Minibinder variants against a RimI-like acetylase

A binder at this site has to cover exposed hydrocarbon that lies among acidic and basic side chains. Shielding nonpolar groups from water generally pays, while burying a charge without a partner is costly. The target is the ribosomal protein S18 acetylase RimI-like enzyme from Rhodospirillales, and the binder is a helical protein of 71 residues. All structures and changes in binding described here come from computation, and none has been measured.

Target sequence: MQPATESAQPLIRTARASDAGGIARVHVESWVDAYAGLLPDAHLIRLRPQAQIASWDRRLASLAGRAGTLVAASEDEIVGFAHFGMSRDTQGHEESAGEVFMLYVATDWRDQGIGRSLLRHGFAALQLGGASGAEVWCLAENRAAIGFYQRLGGRRLPVARLERVGGADFPVIGYHWELPALQ

Starting binder: ADRGFSRAELEGMTPEELEEMIAFAEHLIRQLEAGRDVEKSRGFINSLRFQIAEMREVLREQRRERRGGFR

The two are predicted to dock like this:
Amino acid sequence: MQPATESAQPLIRTARASDAGGIARVHVESWVDAYAGLLPDAHLIRLRPQAQIASWDRRLASLAGRAGTLVAASEDEIVGFAHFGMSRDTQGHEESAGEVFMLYVATDWRDQGIGRSLLRHGFAALQLGGASGAEVWCLAENRAAIGFYQRLGGRRLPVARLERVGGADFPVIGYHWELPALQ
Amino acid sequence: ADRGFSRAELEGMTPEELEEMIAFAEHLIRQLEAGRDVEKSRGFINSLRFQIAEMREVLREQRRERRGGFR
Repeated sequence: MQPATESAQPLIRTARASDAGGIARVHVESWVDAYAGLLPDAHLIRLRPQAQIASWDRRLASLAGRAGTLVAASEDEIVGFAHFGMSRDTQGHEESAGEVFMLYVATDWRDQGIGRSLLRHGFAALQLGGASGAEVWCLAENRAAIGFYQRLGGRRLPVARLERVGGADFPVIGYHWELPALQ
Repeated sequence: ADRGFSRAELEGMTPEELEEMIAFAEHLIRQLEAGRDVEKSRGFINSLRFQIAEMREVLREQRRERRGGFR
């Protein structure tokens, strides 16, 4: 009768070292989602969570790496994550700009406000760290991401970038918020 | 080159590894088929299906070899 009864709401929290496996799985899924049809099939087929686990273990071994990573957790499962820090590129307008480098929510969990919540918490962490603004960059062809950032009040940056992935360059566009943002 | 793992690479994997890879590849297909731009991904989905078929064939052969060792 009532399968629509409350499912567990994902908890947004700072990443722990033990989250590396869950983050790595979601990360590989996001690459496949973004780059299928753009990168060679062999490259994507050979991409495995195990390789990404080592990378995430290294990132999460430090306090800075954990502080710059948020997860959305449903019980014991990672269903989304954000990775952020201070921008090293001043082309985004401000010298002390923060940047969200990665933002991904698993397909089955989209359209439930998780992406907004991850971004809001990431912006709050960047502001506490001294950032007065925040940027995100997405593929120019990613219409869903563009719509998402526009609905959240992001302002289009005037300069596009190229992002290197798997030996190829892809145009990316940027959005900016002044902090605090996303209440 | 265009197929991901070669037959020799697959034959070097354990049955447990092949089972895990099949399950992950099937998960990716479901994700892509539920996604916003299935037509962009269709070629890759077909490549995954081909690779799954190869993995299953290798797995079947490995299982026959195990049984053949008990004559």

Each trial changes binder residues in the running best and is compared with it. At first this is the starting binder, which the model cannot place reliably on the target.

1. S47->Y puts a large aromatic side chain in binder helix 3, where the serine has no assignable contacts. The change is predicted to be damaging. The variant has no reliable placement either, so contacts cannot explain the result.

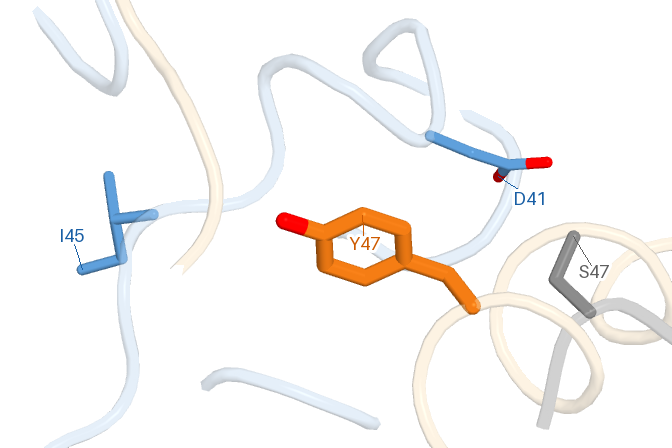
S47->Y with target D41 and I45, showing the old side chain in gray, the new one in orange and target residues in blue. Dashes in these pictures mark polar contacts in a single prediction; only those that persist from model to model count as bonds in the text.

2. A1->E/F5->Y/F44->A alters the binder's N-terminal loop and removes a ring from helix 3. What the old residues touch is unknown. The combination is computed to be unfavorable. Its position on the target stays uncertain, and this trial alone cannot separate the three changes.

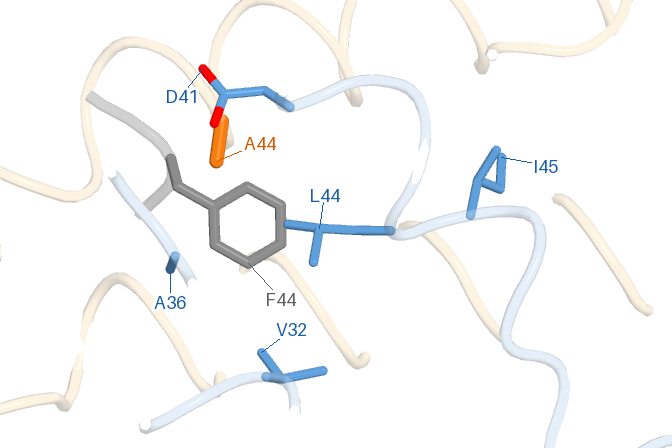
F44->A with target V32, A36, D41, L44 and I45.

3. F5->Y on its own adds a hydroxyl to the loop phenylalanine, whose contacts are undefined. It is predicted to be advantageous and enters the running best. The binder now has a defined position, with its Y5 against target I45 and R46. Tyrosine plausibly suits this half-polar spot, although no hydrogen bond from the hydroxyl appears. The loss in trial 2 therefore probably comes from one or both of the other changes.

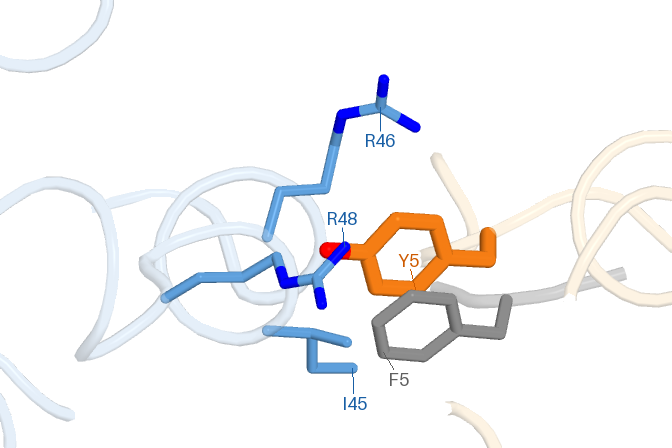
F5->Y with target I45, R46 and R48.

4. H27->N/L28->V/F44->R changes two helices. Binder H27 hydrogen-bonds to target E29 and binder L28 rests against the same glutamate, while binder F44 covers target V32, A36, D41, L44 and I45. By the model, this variant is far less likely to bind. It no longer docks reliably. Putting a charge on a mostly nonpolar patch is a likely cause, though the smaller helix 2 residues may contribute.

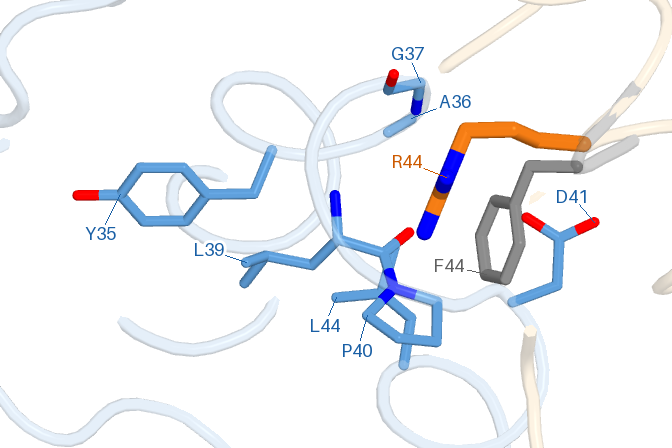
F44->R, overlaid on the earlier design's pose, with target residues including Y35, A36, D41 and L44.

5. S41->K replaces a helix 3 serine that only grazes target A36. The change is computed to be strongly favorable and is carried forward. Binder K41 forms a salt bridge with target D33, hydrogen-bonds to its backbone and lies against target A36. Lysine seems to supply the reach that serine lacks, with its methylenes covering the alanine and its charged tip meeting the acid.

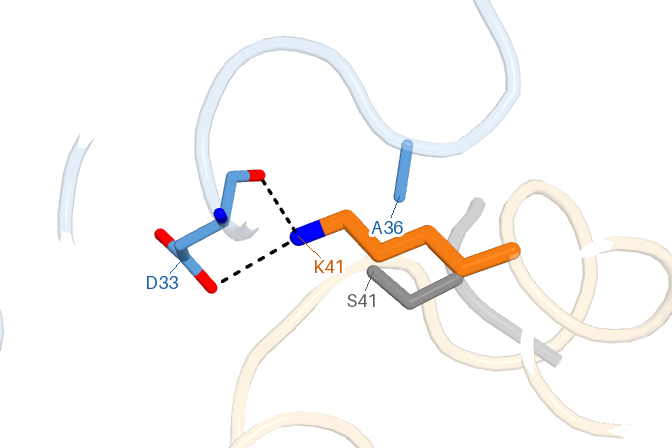
S41->K with target D33 and A36.

6. S47->M removes a hydroxyl that, in the running best, hydrogen-bonds to target D41. It is predicted to be severely damaging. The methionine touches target D41 and I45 but makes no hydrogen bond, and target I45 gains contact with binder L48 while losing binder Y5. Extra nonpolar contact apparently does not make up for depriving the aspartate of its partner.

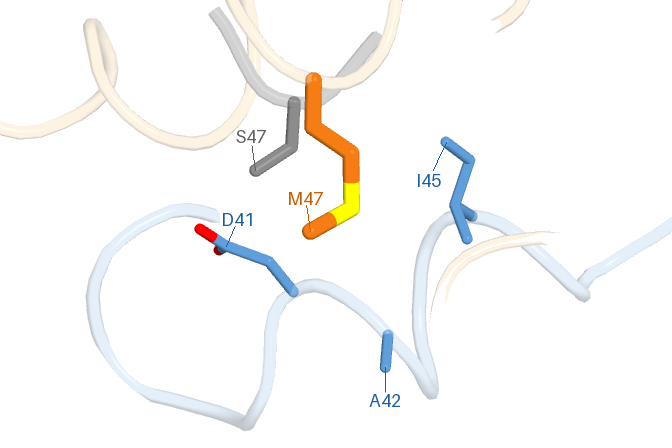
S47->M with target D41, A42 and I45.

7. L32->P replaces a helix 2 leucine that rests on target V32. The model makes binding much less likely and finds no dependable arrangement of the complex. Proline lacks the backbone NH needed for helical hydrogen bonding, so it may distort the helix as well as remove the leucine's contact.

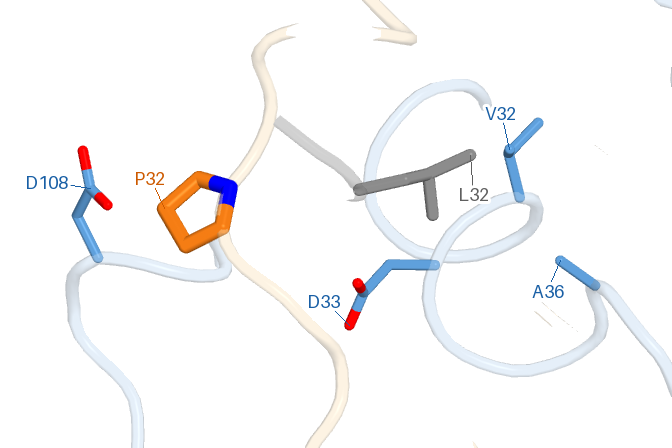
L32->P, overlaid on the earlier design's pose, with target V32, D33, A36 and D108.

8. L28->F enlarges the other binder leucine that lies against target V32. The result is computed to be highly unfavorable. The ring touches target V28, E29 and V32, so lost contact does not explain it. A rigid aromatic group may simply fit this space less well than leucine.

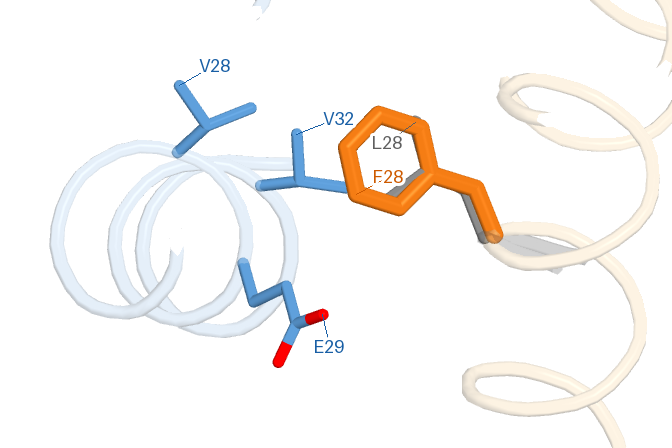
L28->F with target V28, E29 and V32.

9. F44->G deletes the side chain that spans target V32, A36, D41, L44 and I45. This is predicted to be very damaging. The binder loses its defined position, which suggests that the ring is a central hydrophobic anchor. Glycine may also loosen helix 3.

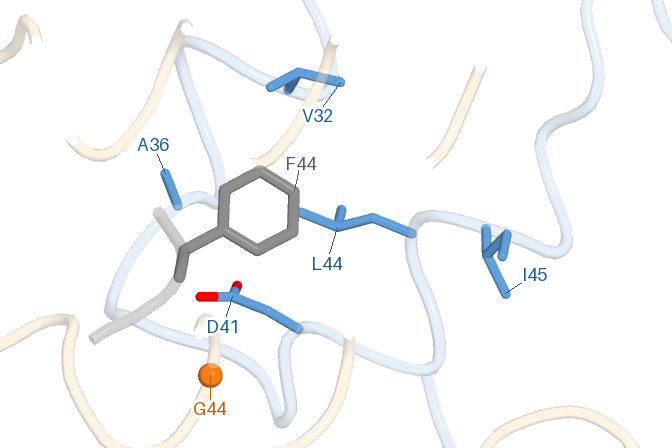
F44->G with target V32, A36, D41, L44 and I45.

10. S47->Y returns, now in a binder carrying Y5 and K41, where the serine hydrogen-bonds to target D41. The variant is far less likely to bind, by the model. Tyrosine lies against target D41 and I45 without that bond, while binder M21 reaches target R48 and binder L48 reaches target I45. As with methionine, bulk seems a poor substitute for a short, well-placed hydroxyl.

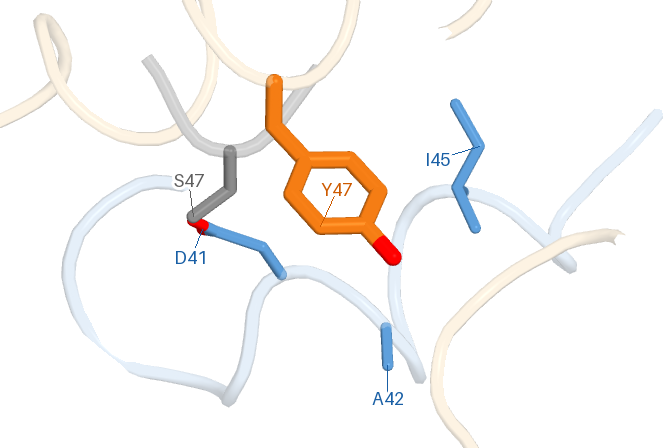
S47->Y with target D41, A42 and I45.

11. G4->N/K41->N/S47->F changes three residues that make polar contacts. The glycine backbone hydrogen-bonds to target R46, the lysine pairs with target D33, and the serine bonds to target D41. Together the changes are computed to be strongly unfavorable, and no trustworthy placement remains. Losing the partners of both aspartates would fit trials 5, 6 and 10, but the share of each change is unknown.

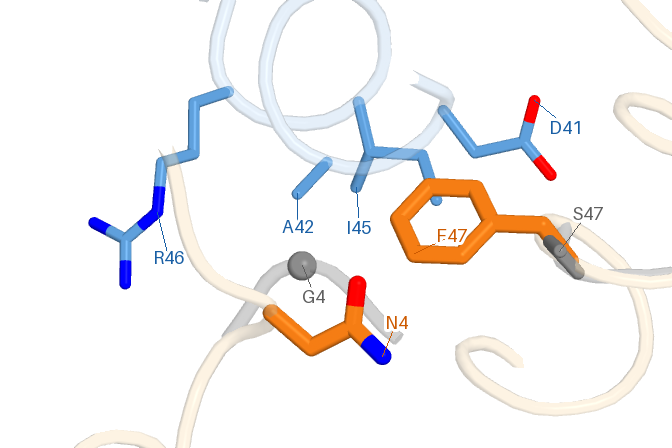
S47->F and G4->N, overlaid on the earlier design's pose, with target D41, A42, I45 and R46.

12. E17->Y/L32->E/S47->E replaces a glutamate that brushes target R48, a leucine on target V32 and the serine bonded to target D41. The set is predicted to be severely damaging. The model cannot settle the binder on the target. Plausibly, one new carboxylate is repelled by target D41 and the other sits poorly beside the valine, although neither is tested alone.

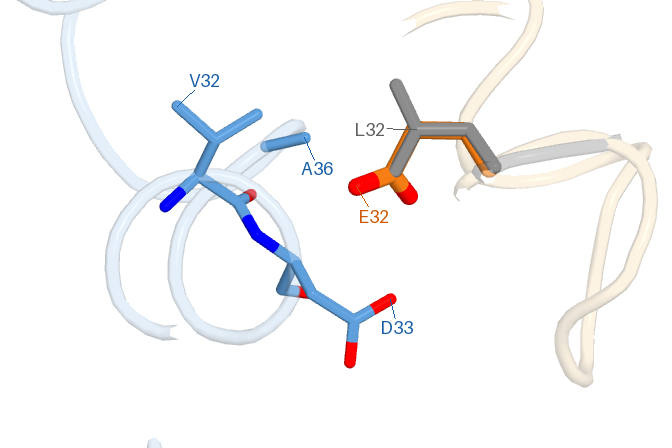
L32->E, overlaid on the earlier design's pose, with target V32, D33 and A36.

13. H27->Y exchanges the histidine that hydrogen-bonds to target E29 for a larger polar ring. It is predicted to be tolerated, with no clear gain or loss, and the running best keeps H27. Tyrosine preserves the bond and also lies against the glutamate, while binder Q31 gains a hydrogen bond to target D108. Either ring appears adequate as a donor here.

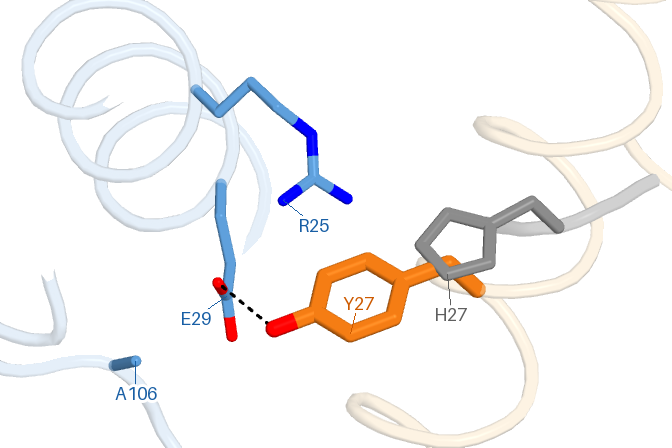
H27->Y with target R25, E29 and A106.

14. L28->W/Q31->K/S47->Y changes a leucine on target V32, a glutamine in marginal contact with target E29, and the serine partner of target D41. Binding becomes much less likely, by the model, and the complex is too uncertain to assign contacts. Aromatic residues at binder positions 28 and 47 are each unfavorable in trials 8 and 10, so little can be inferred about the lysine.

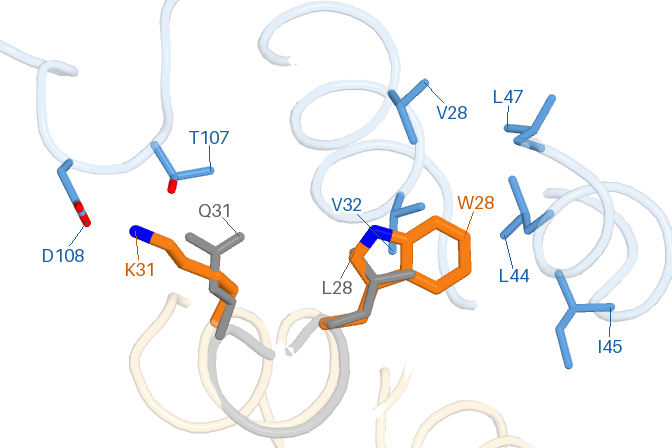
L28->W and Q31->K with target residues including V28, V32, T107 and D108.

15. D2->S/Q31->R/G43->A replaces an aspartate resting on target A42, the glutamine that skims target E29, and a glycine just within reach of target D41. The variant is computed to be unfavorable. Binder R31 gains a salt bridge with target D108 and binder M21 meets target R48, but binder S2 only brushes target D41 and A42, and binder A43 adds little. The weaker loop contact may matter, though the cause is unresolved. A new salt bridge does not guarantee a better prediction.

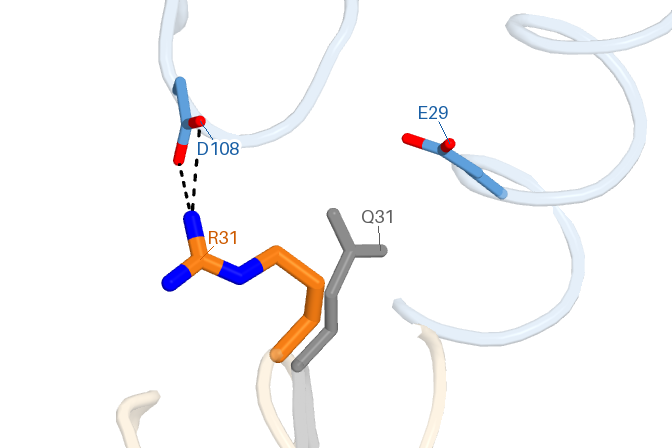
Q31->R with target E29 and D108.

16. F24->Y/G43->P/L48->N alters a ring lying on target V28 and P49, along with two helix 3 residues that lightly touch target D41 and I45, respectively. The combination is predicted to be highly damaging. The binder shifts: its Y24 keeps the ring's contacts, its P43 has no stable partner, its N48 hydrogen-bonds to the backbone of target L44, and its L32 reaches target A36. Binder G4 and E9 lose their bonds to target R46, and binder F44 leaves target I45. Proline beside that anchoring ring may distort helix 3, though it is not tested separately.

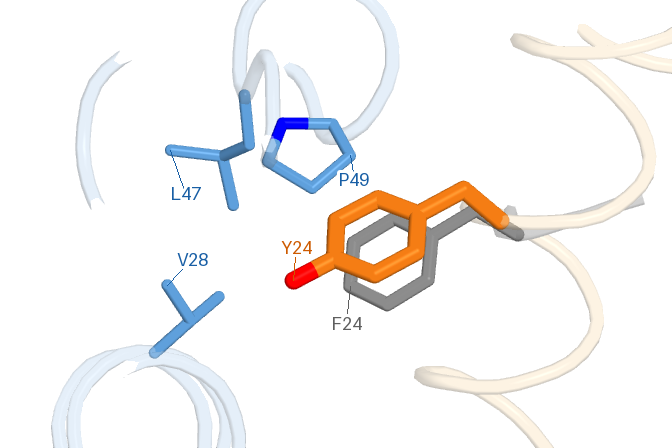
F24->Y with target V28, L47 and P49.

17. R3->A/F24->W/Q31->N shortens two residues with only glancing contacts, to target I45 and E29 respectively, and enlarges the ring on target V28 and P49. By the model, this variant is more likely to bind, and all three changes join the running best. Binder W24 spreads over target R25, V28, E29 and P49. Binder N31 hydrogen-bonds to target E29 and touches target T107, binder M21 meets target R48, and binder A3 stays peripheral. Both the broader ring and the new bond may help, but the credit cannot be divided.

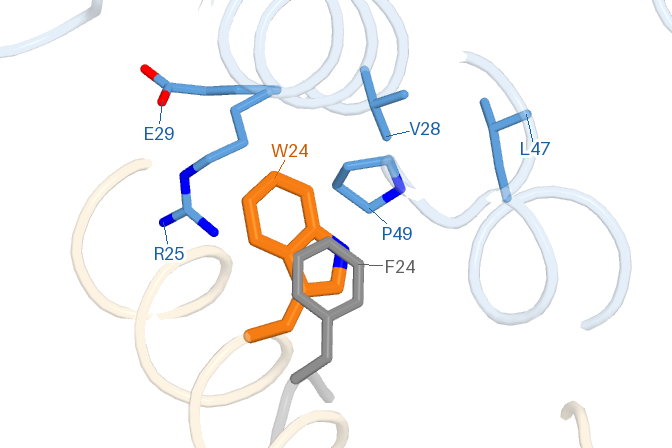
F24->W with target R25, V28, E29, L47 and P49.

18. L28->Y/F44->Y/L48->R adds polar groups to three nonpolar positions. Binder L28 rests on target V32, binder F44 spans its patch between target V32 and I45, and binder L48 now lies against target I45. The set is computed to be strongly unfavorable. Binder Y28 touches target V28, E29 and V32, while binder W24 loses the first two, suggesting that the rings compete for space. Binder Y44 loses target I45, and binder M21 leaves target R48. New hydrogen bonds from binder R48 to the backbone of target I45 and from binder E20 to target Q50 evidently do not compensate.

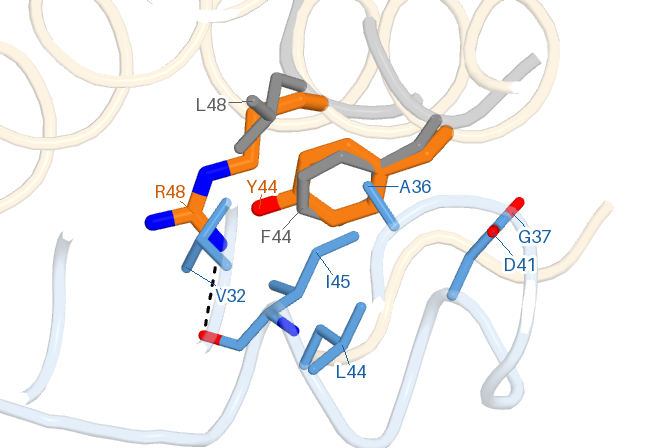
F44->Y and L48->R with target V32, A36, G37, D41, L44 and I45.

The best design overall is that of trial 17. It carries R3->A/F5->Y/F24->W/Q31->N/S41->K, has a confidently modelled interface, and is predicted to be far more likely to bind than the starting binder.

Final binder: ADAGYSRAELEGMTPEELEEMIAWAEHLIRNLEAGRDVEKKRGFINSLRFQIAEMREVLREQRRERRGGFR

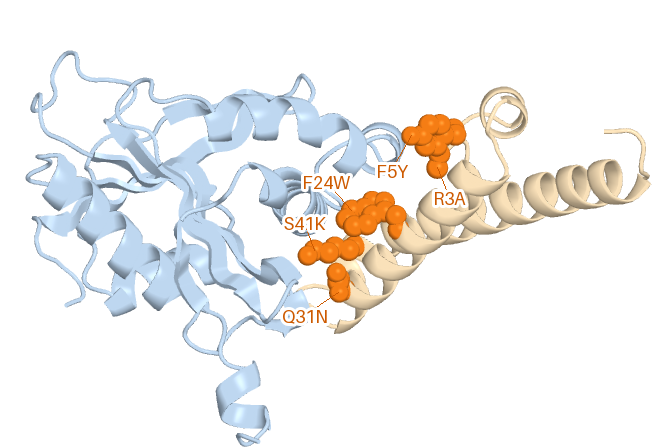
The final complex, with the target in pale blue, the binder in pale orange and side chains that differ from the start as orange spheres.

Against this target, the predictions favor a nonpolar center, with phenylalanine at binder position 44 covering target V32, A36, L44 and I45, and leucine at binder position 28 on target V32. Aromatic residues suit the edges: binder Y5 lies on target I45 and R46, and binder W24, supported only as part of a combined change, lies on target V28 and P49. In the best design, binder L48 and Q51 add cover on target I45, and binder M21 touches target R48.

Around this center, the predictions favor polar partners of suitable length: lysine at binder position 41 for target D33, and a small serine at binder position 47 for target D41. Target E29 accepts histidine or tyrosine at binder position 27 and also bonds to binder N31, while binder E9 pairs with target R46. The predictions disfavor bulk at binder position 47, aromatic rings at 28, removal of the ring at 44, and proline in the contacting helices. Added contacts are a poor guide when they come at the expense of these interactions.